# A nanobody against a DUF3168 domain-containing protein

A glutamate on a helix of the target is ringed by nanobody side chains: an arginine, a serine, an asparagine and, awkwardly, another glutamate. The target is a DUF3168 domain-containing protein from Prolixibacteraceae, possibly a single domain of it.

Target sequence: MKTTDFAIDEIYRLISGSAIETPVYKLTKPSKKKDAEYIVLNTLPISAGVLQKCYVNVNYHVKDLSPGMADMVTLQEGTNALMALLEDVPAIGIIIDFEMQEYHRESQLEEHYSNIRLSVKIINT

Starting nanobody: QVQLQESGGGLVQAGGSLRLSCAASGTTSNIKRMGWYRQAPGKERELVAGISEEGNAIYADSVKGRFTISRDNAKNTVYLQMNSLKPEDTAVYYCAVAFLGRGFAEESFDYWGQGTQVTVSS

Folding the sequences together gives this model.
């Protein structure tokens, strides 16, 4: 979908061009990479309307300290840095609003992640 | 060539205190994470405490309230104040630092010290 591709590319560009050094992947992390922290971007289905709109999830993953024990300091610090970055970015062609932020456990990967859900409106010409 | 030098280990009676230090040399880069791990004989290495460059600390449940981690960024040195020591705290204590990643899991750390023995007698 063109709208979701544009939105995810713009969010990817904003994070990758920032001082945040955490690896960023679109849609999936390569299965062979062993990162202690990383970001995965994905999208939710687009609702059609007068303005193009979609949701982009910024998922910040951090390796557990031990089975089931979240590294909450790292999760909180990285979440705060990502939200600060995305709050006031002068993005040409899109409008970003925060919808929600939650922490989740991913037991199969021995990780926890912070889900930052963005509402992205694409401004058509 | 980052080098880590631990000090302050030794033998102490239960209820006593020790302060561990670890100085990082051979770098001018900002250290993102500093921490202490320990390994008792026959056990896996476990996180004791970690501290971020912002000064936020994380502790293992077994040491919370008794141990305090701190860092001196000007000296690239991390400290572990260990109070109310118990025989269960007996282990080799390892200093670790990370420059690239954020996180306190074992694989997040780039460089490790040789370790210093802490022995708590009953």
């Amino acid at each position: 979908m063109k709208t979701t591709d544009f939105a995810i590319d713009e969010i990817y560009r904003l994070i990758s061009g920032s001082a945040i050094e955490t690896p960023v992947y679109k849609l999936t992390k390569p299965s062979k990479k062993k990162d202690a922290e990383y970001i995965v971007l994905n999208t939710l289905p687009i609702s059609a309307g007068v303005l193009q709109k979609c949701y982009v999830n910024v998922n910040y993953h951090v390796k557990d300290l031990s089975p089931g024990m979240a590294d909450m300091v790292t999760l909180q610090e990285g979440t705060n840095a990502l939200m600060a970055l995305l709050e006031d970015v002068p993005a040409i062609g899109i409008i970003i609003d925060f919808e929600m932020q939650e922490y989740h456990r991913e037991s199969q990967l021995e990780e926890h992640y912070s889900n930052i859900r963005l509402s992205v409106k694409i401004i058509n010409t | 060539q980052v080098q880590l030098q631990e000090s302050g280990g030794g033998l102490v009676q239960a209820g006593g205190s020790l302060r561990l230090s670890c100085a990082a040399s051979g770098t001018t880069s900002n250290i993102k994470r500093m921490g202490w791990y320990r390994q008792a004989p026959g056990k896996e290495r476990e996180l004791v405490a970690g501290i971020s460059e912002e000064g936020n600390a994380i502790y293992a449940d077994s040491v919370k309230g008794r141990f305090t981690i701190s860092r001196d960024n000007a000296k690239n040195t991390v400290y572990l104040q260990m109070n109310s020591l118990k025989p269960e705290d007996t282990a080799v204590y390892y200093c670790a630092v990370a420059f690239l990643g954020r996180g306190f899991a074992e694989e997040s750390f780039d460089y490790w010290g040789q370790g210093t023995q802490v022995t708590v007698s009953s």

Nothing here is measured: the structures and all effects on binding are a prediction model's estimates, presumably reasonable ones. Residues are numbered sequentially along each chain, without an antibody numbering scheme.

The ringed glutamate is the target's Glu77, which faces the nanobody's CDR1 and CDR2 loops, while CDR3 stretches across target residues Glu37, Lys63 and Asp71. Each candidate is made by mutating the template, the leading nanobody at that point, and is compared with it.

## 1. F104Y and A105I

In CDR3, Phe104 rests against the target's Asp71 and Val73 and makes a backbone hydrogen bond to Asp71, while Ala105 meets the target's Lys63. With both enlarged, predicted binding is much weaker, and no reliable complex emerges. The added hydroxyl or the branched isoleucine may crowd the interface, but their effects cannot be separated. The template stays.

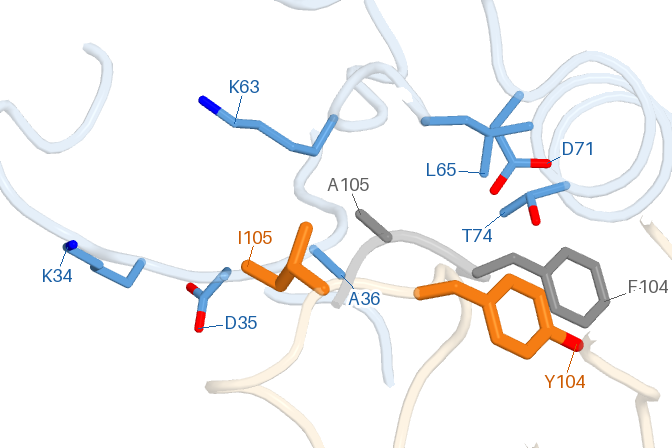
F104Y and A105I near target Lys63 and Asp71, with old side chains in gray, new ones in orange and target residues in blue. These views use one predicted model apiece and draw its polar contacts as dashes; only those that persist from model to model count as bonds in the text.

## 2. G103H

Gly103 of CDR3 only grazes the target's Asp71 and Thr74. A histidine here is expected to reduce affinity sharply and is not kept.

The ring reaches target Ala36 and Thr74, and the binder's Asn56 gains contact with target Val73. However, the binder loses Lys32's salt bridge to Glu21, Ile58's contact with Val73 and Arg102's backbone hydrogen bond to Glu37. Making room for the ring probably shifts the whole nanobody.

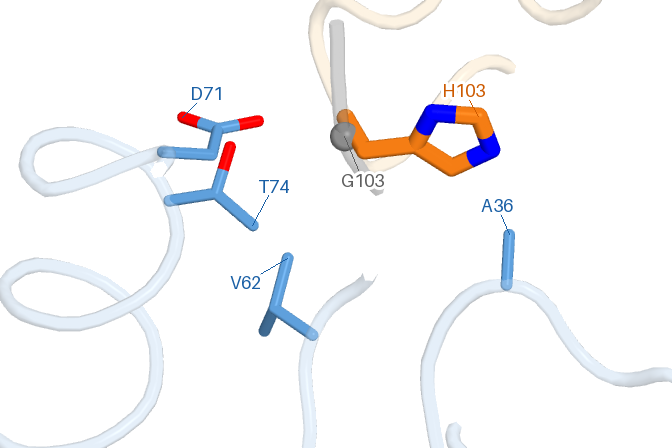
G103H beside target Ala36, Asp71 and Thr74.

## 3. R102F

Arg102 of CDR3 lies along the target's Glu37 and hydrogen-bonds to it through the backbone. Phenylalanine makes predicted binding weaker, so arginine remains.

The ring still touches Glu37, but the hydrogen bond disappears, as does the salt bridge from binder Lys32 to target Glu21. An uncharged aromatic probably suits these acidic surroundings less well than a flexible cation.

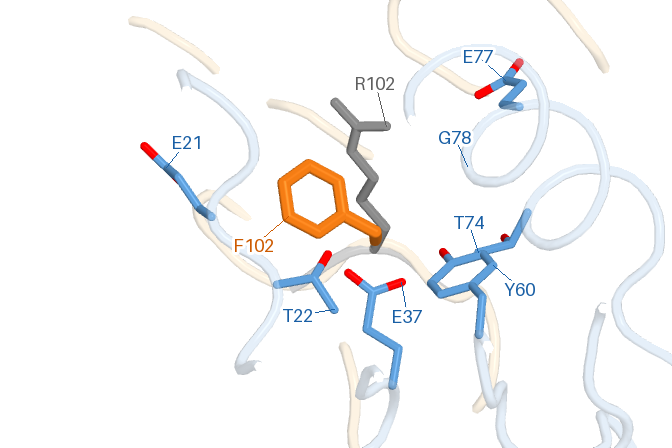
R102F among target Glu21, Glu37 and Tyr60.

## 4. A57T and I58F

In CDR2, Ala57 brushes the target's Val73, and Ile58 sits against both Leu65 and Val73 of the target. Predicted binding is stronger with the two mutations, and this candidate becomes the template.

Thr57 remains marginal, Phe58 keeps only the Leu65 contact, and the binder's Arg102 gains a salt bridge to target Glu37. A broad ring may cover the hydrophobic leucine better, or the pair may settle the nanobody differently. Neither mutation can be credited alone.

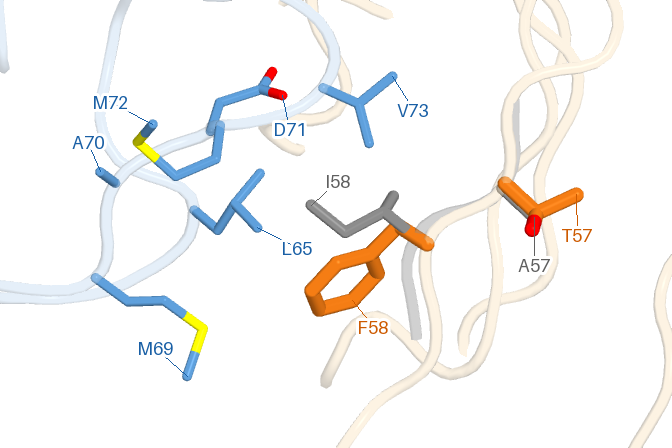
I58F and A57T facing target Leu65, Met69 and Val73.

## 5. E54Y

Glu54 of CDR2 presses against the target's Glu77, placing like charges together. Tyrosine leaves predicted binding about the same, and the template is retained. The ring also lies against Glu77. Removing the repulsion brings no evident benefit, perhaps because the binder's Arg33 already offsets the charge.

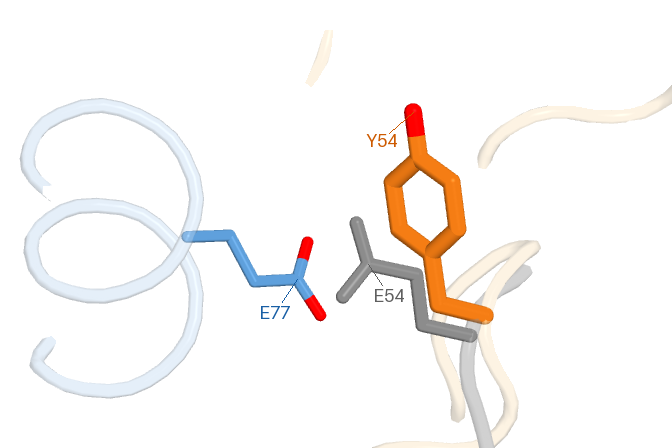
E54Y next to target Glu77.

## 6. R102F and F104I

Arg102 now holds the target's Glu37 by a salt bridge as well as its backbone hydrogen bond, and Phe104 covers target Asp71 and Val73. Replacing both is expected to reduce affinity greatly, and the candidate is dropped. Its placement is too uncertain to read contacts from. R102F was already unfavorable alone, and losing the ring at 104 may compound the harm.

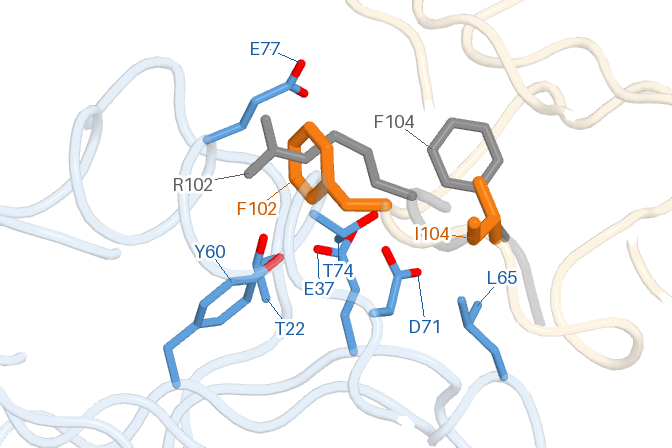
R102F and F104I, overlaid on the template's pose near target Glu37 and Asp71.

## 7. S52Y and N56L

Ser52 and Asn56 of CDR2 each donate a hydrogen bond to the target's Glu77. Predicted binding is far weaker after this exchange, which is discarded. The model finds no convincing arrangement. Leucine cannot donate a side-chain hydrogen bond, and tyrosine carries its hydroxyl much farther out than serine, so the carboxylate plausibly loses its close partners.

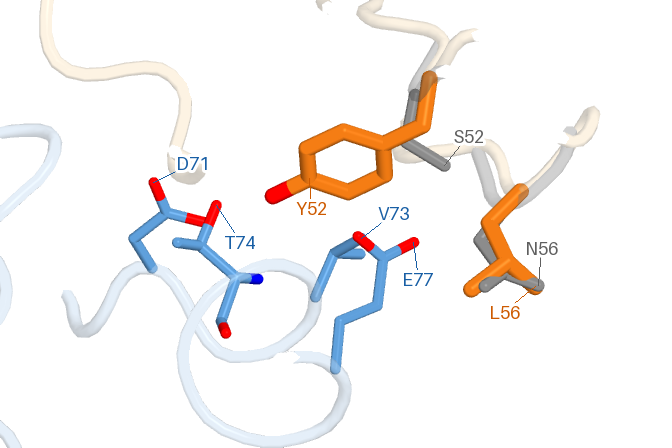
N56L and S52Y, superimposed on the template's pose by target Val73 and Glu77.

## 8. G101N and A105F

Within CDR3, Gly101 skims the target's Glu37, and Ala105 abuts the target's Lys63. Expected affinity falls steeply, leaving the template in place and no trustworthy complex to inspect. Both candidates that enlarge Ala105 fare poorly, which suggests limited room there, although each carries a second mutation.

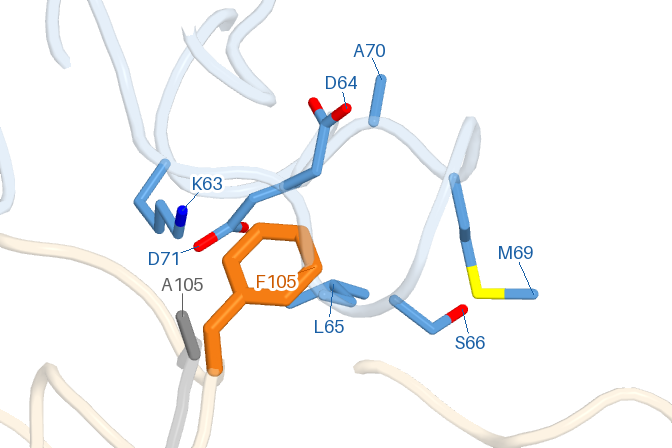
A105F, laid over the template's pose near target Lys63, Leu65 and Asp71.

## 9. R102K and S108Y

Arg102 is bonded to the target's Glu37, whereas Ser108, farther along CDR3, scarcely reaches the target's Ala36. Together the mutations leave expected affinity essentially unchanged and are not adopted.

Tyr108 spreads over target Lys34, Asp35, Ala36 and Lys63. Lys102 still touches Glu37 but has neither the hydrogen bond nor the salt bridge. The binder's Leu47 and Glu107 also lose their packing against Leu65 and Lys63, respectively. Gains and losses may cancel.

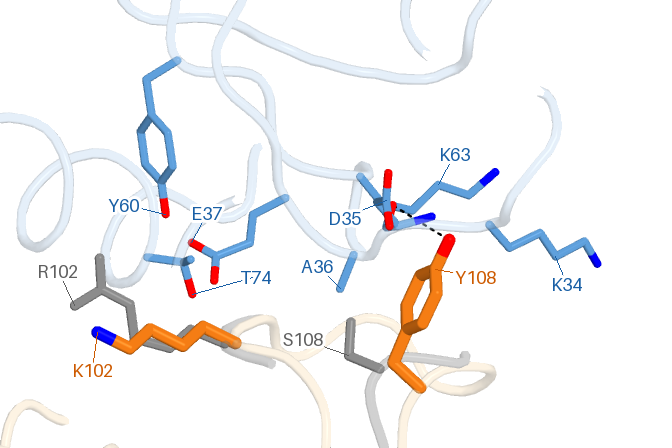
R102K and S108Y with target Lys34, Asp35, Ala36, Glu37 and Lys63.

## 10. S52N and E107Y

Ser52 hydrogen-bonds to the target's Glu77, and Glu107 of CDR3 lies against the target's Lys63. This pair makes predicted binding much weaker and is set aside. No dependable structure shows why. Asparagine may be too long for the serine's place, or tyrosine may lack a useful attraction to the lysine.

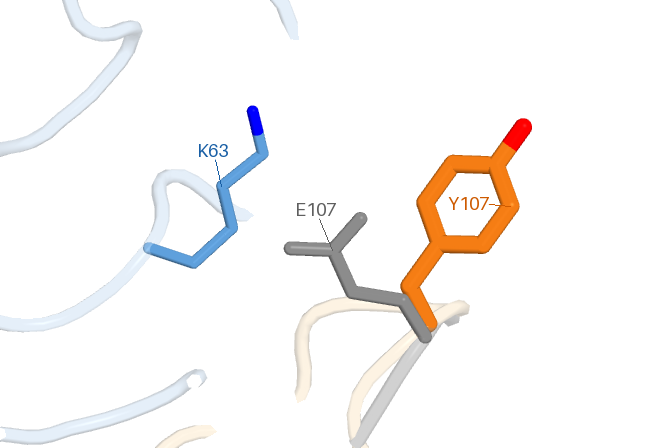
E107Y, placed on the template's pose beside target Lys63.

## 11. R33S and R102H

Arg33 of CDR1 makes a hydrogen bond to the target's Thr74 and a salt bridge to its Glu77, while Arg102 pairs with target Glu37. A large drop in predicted affinity follows, and both arginines stay. The binding mode is unresolved, but trading long cations for shorter, largely neutral residues probably leaves the target's acids without partners.

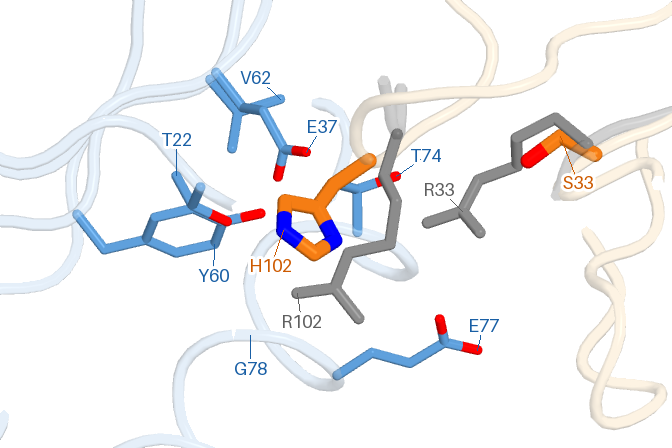
R102H and R33S, mapped onto the template's pose near target Glu37, Thr74 and Glu77.

## 12. G103L

Gly103 sits just within reach of the target's Asp71 and Thr74. With leucine, predicted binding is far weaker and the docking uncertain, so glycine is kept. An aliphatic and an aromatic side chain have now both proved costly, suggesting that the loop needs glycine's smallness or its backbone freedom.

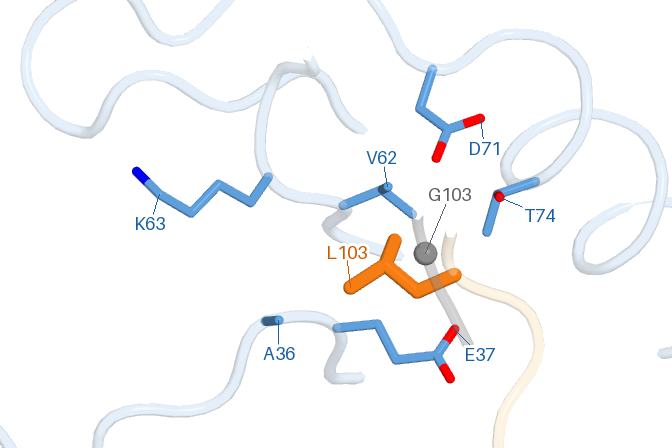
G103L amid target Ala36, Asp71 and Thr74.

## 13. F104I

Phe104 lies over the target's Asp71 and Val73, with its backbone bonded to Asp71. Isoleucine alone is expected to reduce affinity severely and is rejected. No credible complex results. Hydrophobicity is apparently not enough: a flat ring may fit where a side chain branched near the backbone cannot.

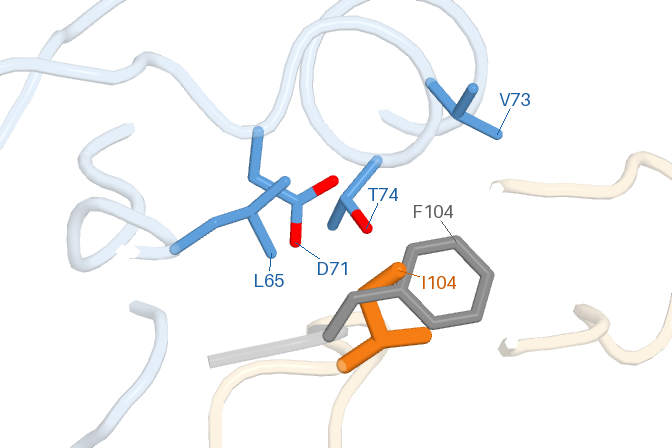
F104I near target Leu65, Asp71 and Val73.

## 14. R102K and S108L

Arg102 engages the target's Glu37, and Ser108 has only a glancing contact with target Ala36. Predicted binding holds roughly level, and the template does not change.

Leu108 meets target Ala36 and Lys63. Lys102 again touches Glu37 without the polar bonds, and binder Leu47 parts from target Leu65. Lysine may be tolerable because it preserves the charge, or the added packing at 108 may hide its cost.

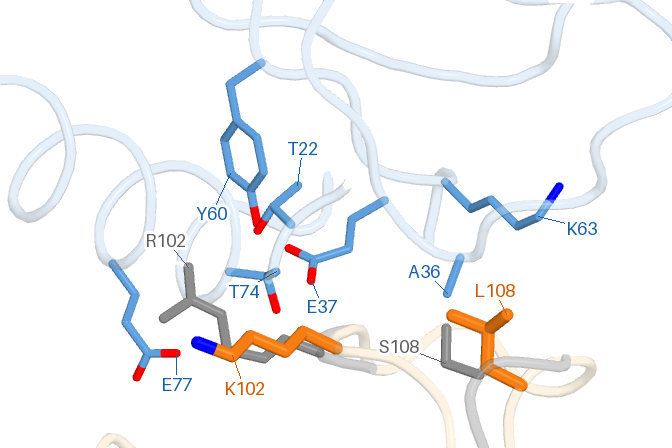
R102K and S108L alongside target Ala36, Glu37 and Lys63.

## 15. G101Y

Gly101 makes only faint contact with the target's Glu37. Tyrosine is expected to enhance affinity, and this candidate takes over as the template.

The new side chain nestles against target Pro23, Asp35, Ala36 and Glu37 and hydrogen-bonds to Asp35. It appears to fill vacant space with a ring and a polar group suited to this partly acidic patch. The earlier asparagine here came with A105F, so it says little about this position.

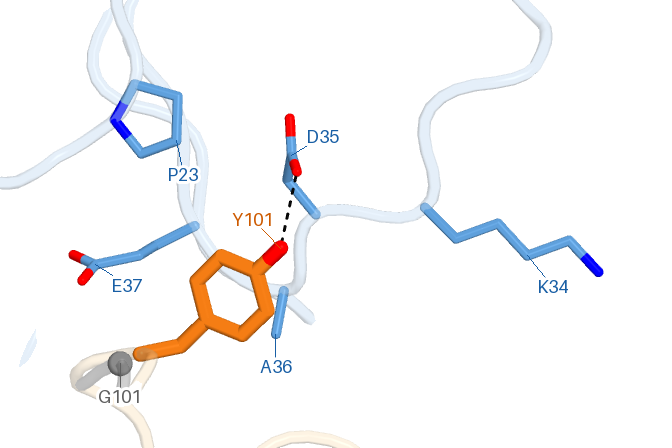
G101Y against target Pro23, Asp35, Ala36 and Glu37.

## 16. R33H and L100F

Arg33 lies against and hydrogen-bonds to the target's Thr74 and forms a salt bridge with its Glu77. Leu100 of CDR3 has no persistent target contact. Predicted binding is weaker for this candidate, which is not carried forward.

His33 hardly reaches either partner, and Phe100 merely brushes target Glu37. The binder's Asn56 gains packing against Glu77, but its Phe104 loses packing against Asp71. The missing arginine bonds are the likeliest cause, though R33H is not tested alone.

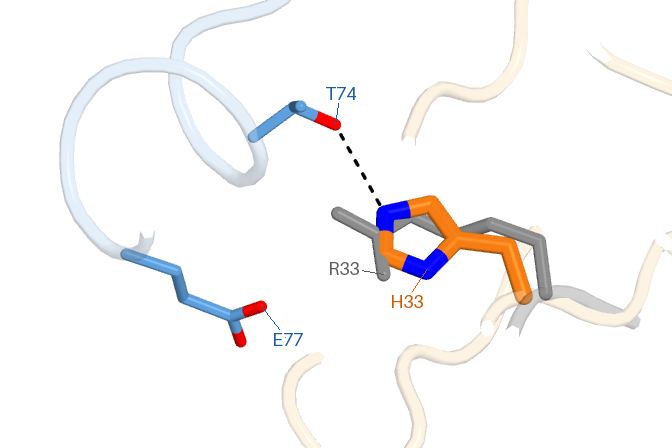
R33H opposite target Thr74 and Glu77.

## 17. R102F and G103H

Arg102 contacts the target's Glu37 and keeps its backbone bond there, while Gly103 lightly touches target Asp71 and Thr74. Expected affinity is much lower, and the template stands. The complex cannot be modelled with confidence. Each mutation was unfavorable alone, and Tyr101 evidently does not compensate for the pair.

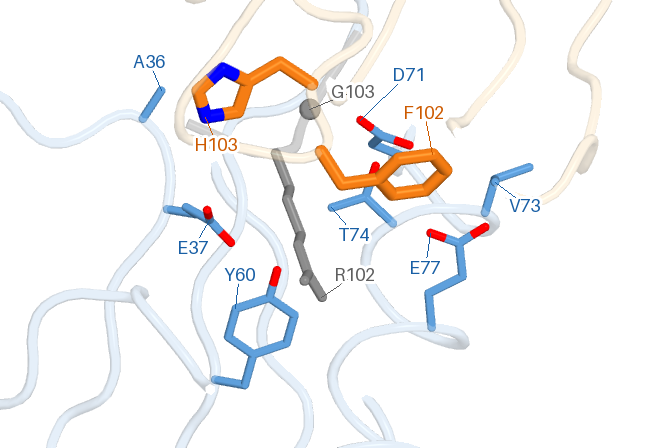
R102F and G103H, set onto the template's pose by target Glu37, Asp71 and Thr74.

## 18. E54T

Glu54 still lies against the like-charged Glu77 of the target. Threonine makes no appreciable difference to predicted binding, so glutamate remains.

Thr54 hydrogen-bonds to Glu77, binder Asn56 gains packing against that same residue, and binder Arg102 forms a salt bridge with target Glu21. These attractive contacts do not explain the flat result.

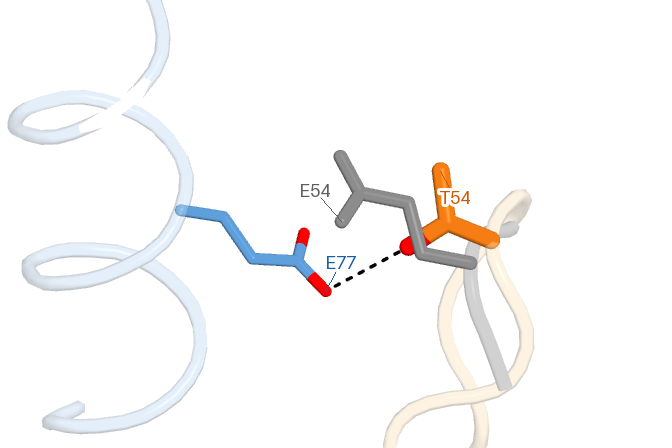
E54T beside target Glu77.

## What the target wants

The best design overall carries A57T, I58F and G101Y. Its interface is modelled with confidence, and its predicted binding is stronger than the starting nanobody's.

Final nanobody: QVQLQESGGGLVQAGGSLRLSCAASGTTSNIKRMGWYRQAPGKERELVAGISEEGNTFYADSVKGRFTISRDNAKNTVYLQMNSLKPEDTAVYYCAVAFLYRGFAEESFDYWGQGTQVTVSS

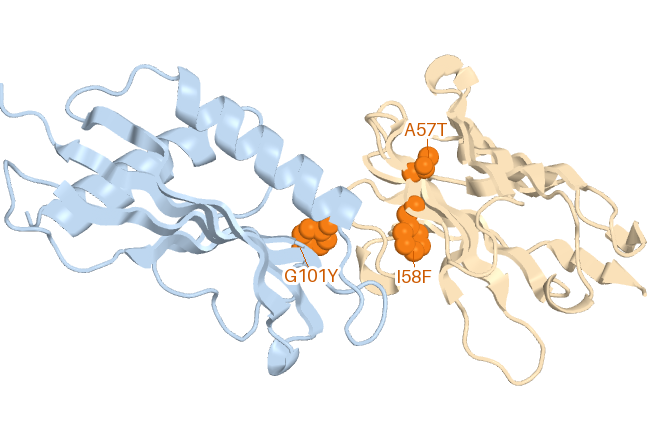
The whole final complex, with the target in pale blue, the nanobody in pale orange and side chains that differ from the start as orange spheres.

Around the target's Glu77, the predictions favor a long cation at binder position 33 and compact hydrogen-bond donors at 52 and 56, although this evidence comes from paired mutations. Position 54 accepts glutamate, tyrosine or threonine about equally. Beside the target's Leu65, they favor Phe58 together with Thr57.

In CDR3, they favor tyrosine at 101 to reach the target's Pro23 and Asp35, a positive residue at 102 beside Glu37, glycine at 103, and phenylalanine at 104 over Asp71 and Val73. More tentatively, a small residue at 105 and an acid at 107 suit the target's Lys63. Bulk at 108 adds contacts but, combined with R102K, no predicted gain.

The changes to avoid are bulk at 103, isoleucine at 104, phenylalanine at 102 and mutations that strip the polar partners Arg33, Ser52 and Asn56 from the target's Glu77.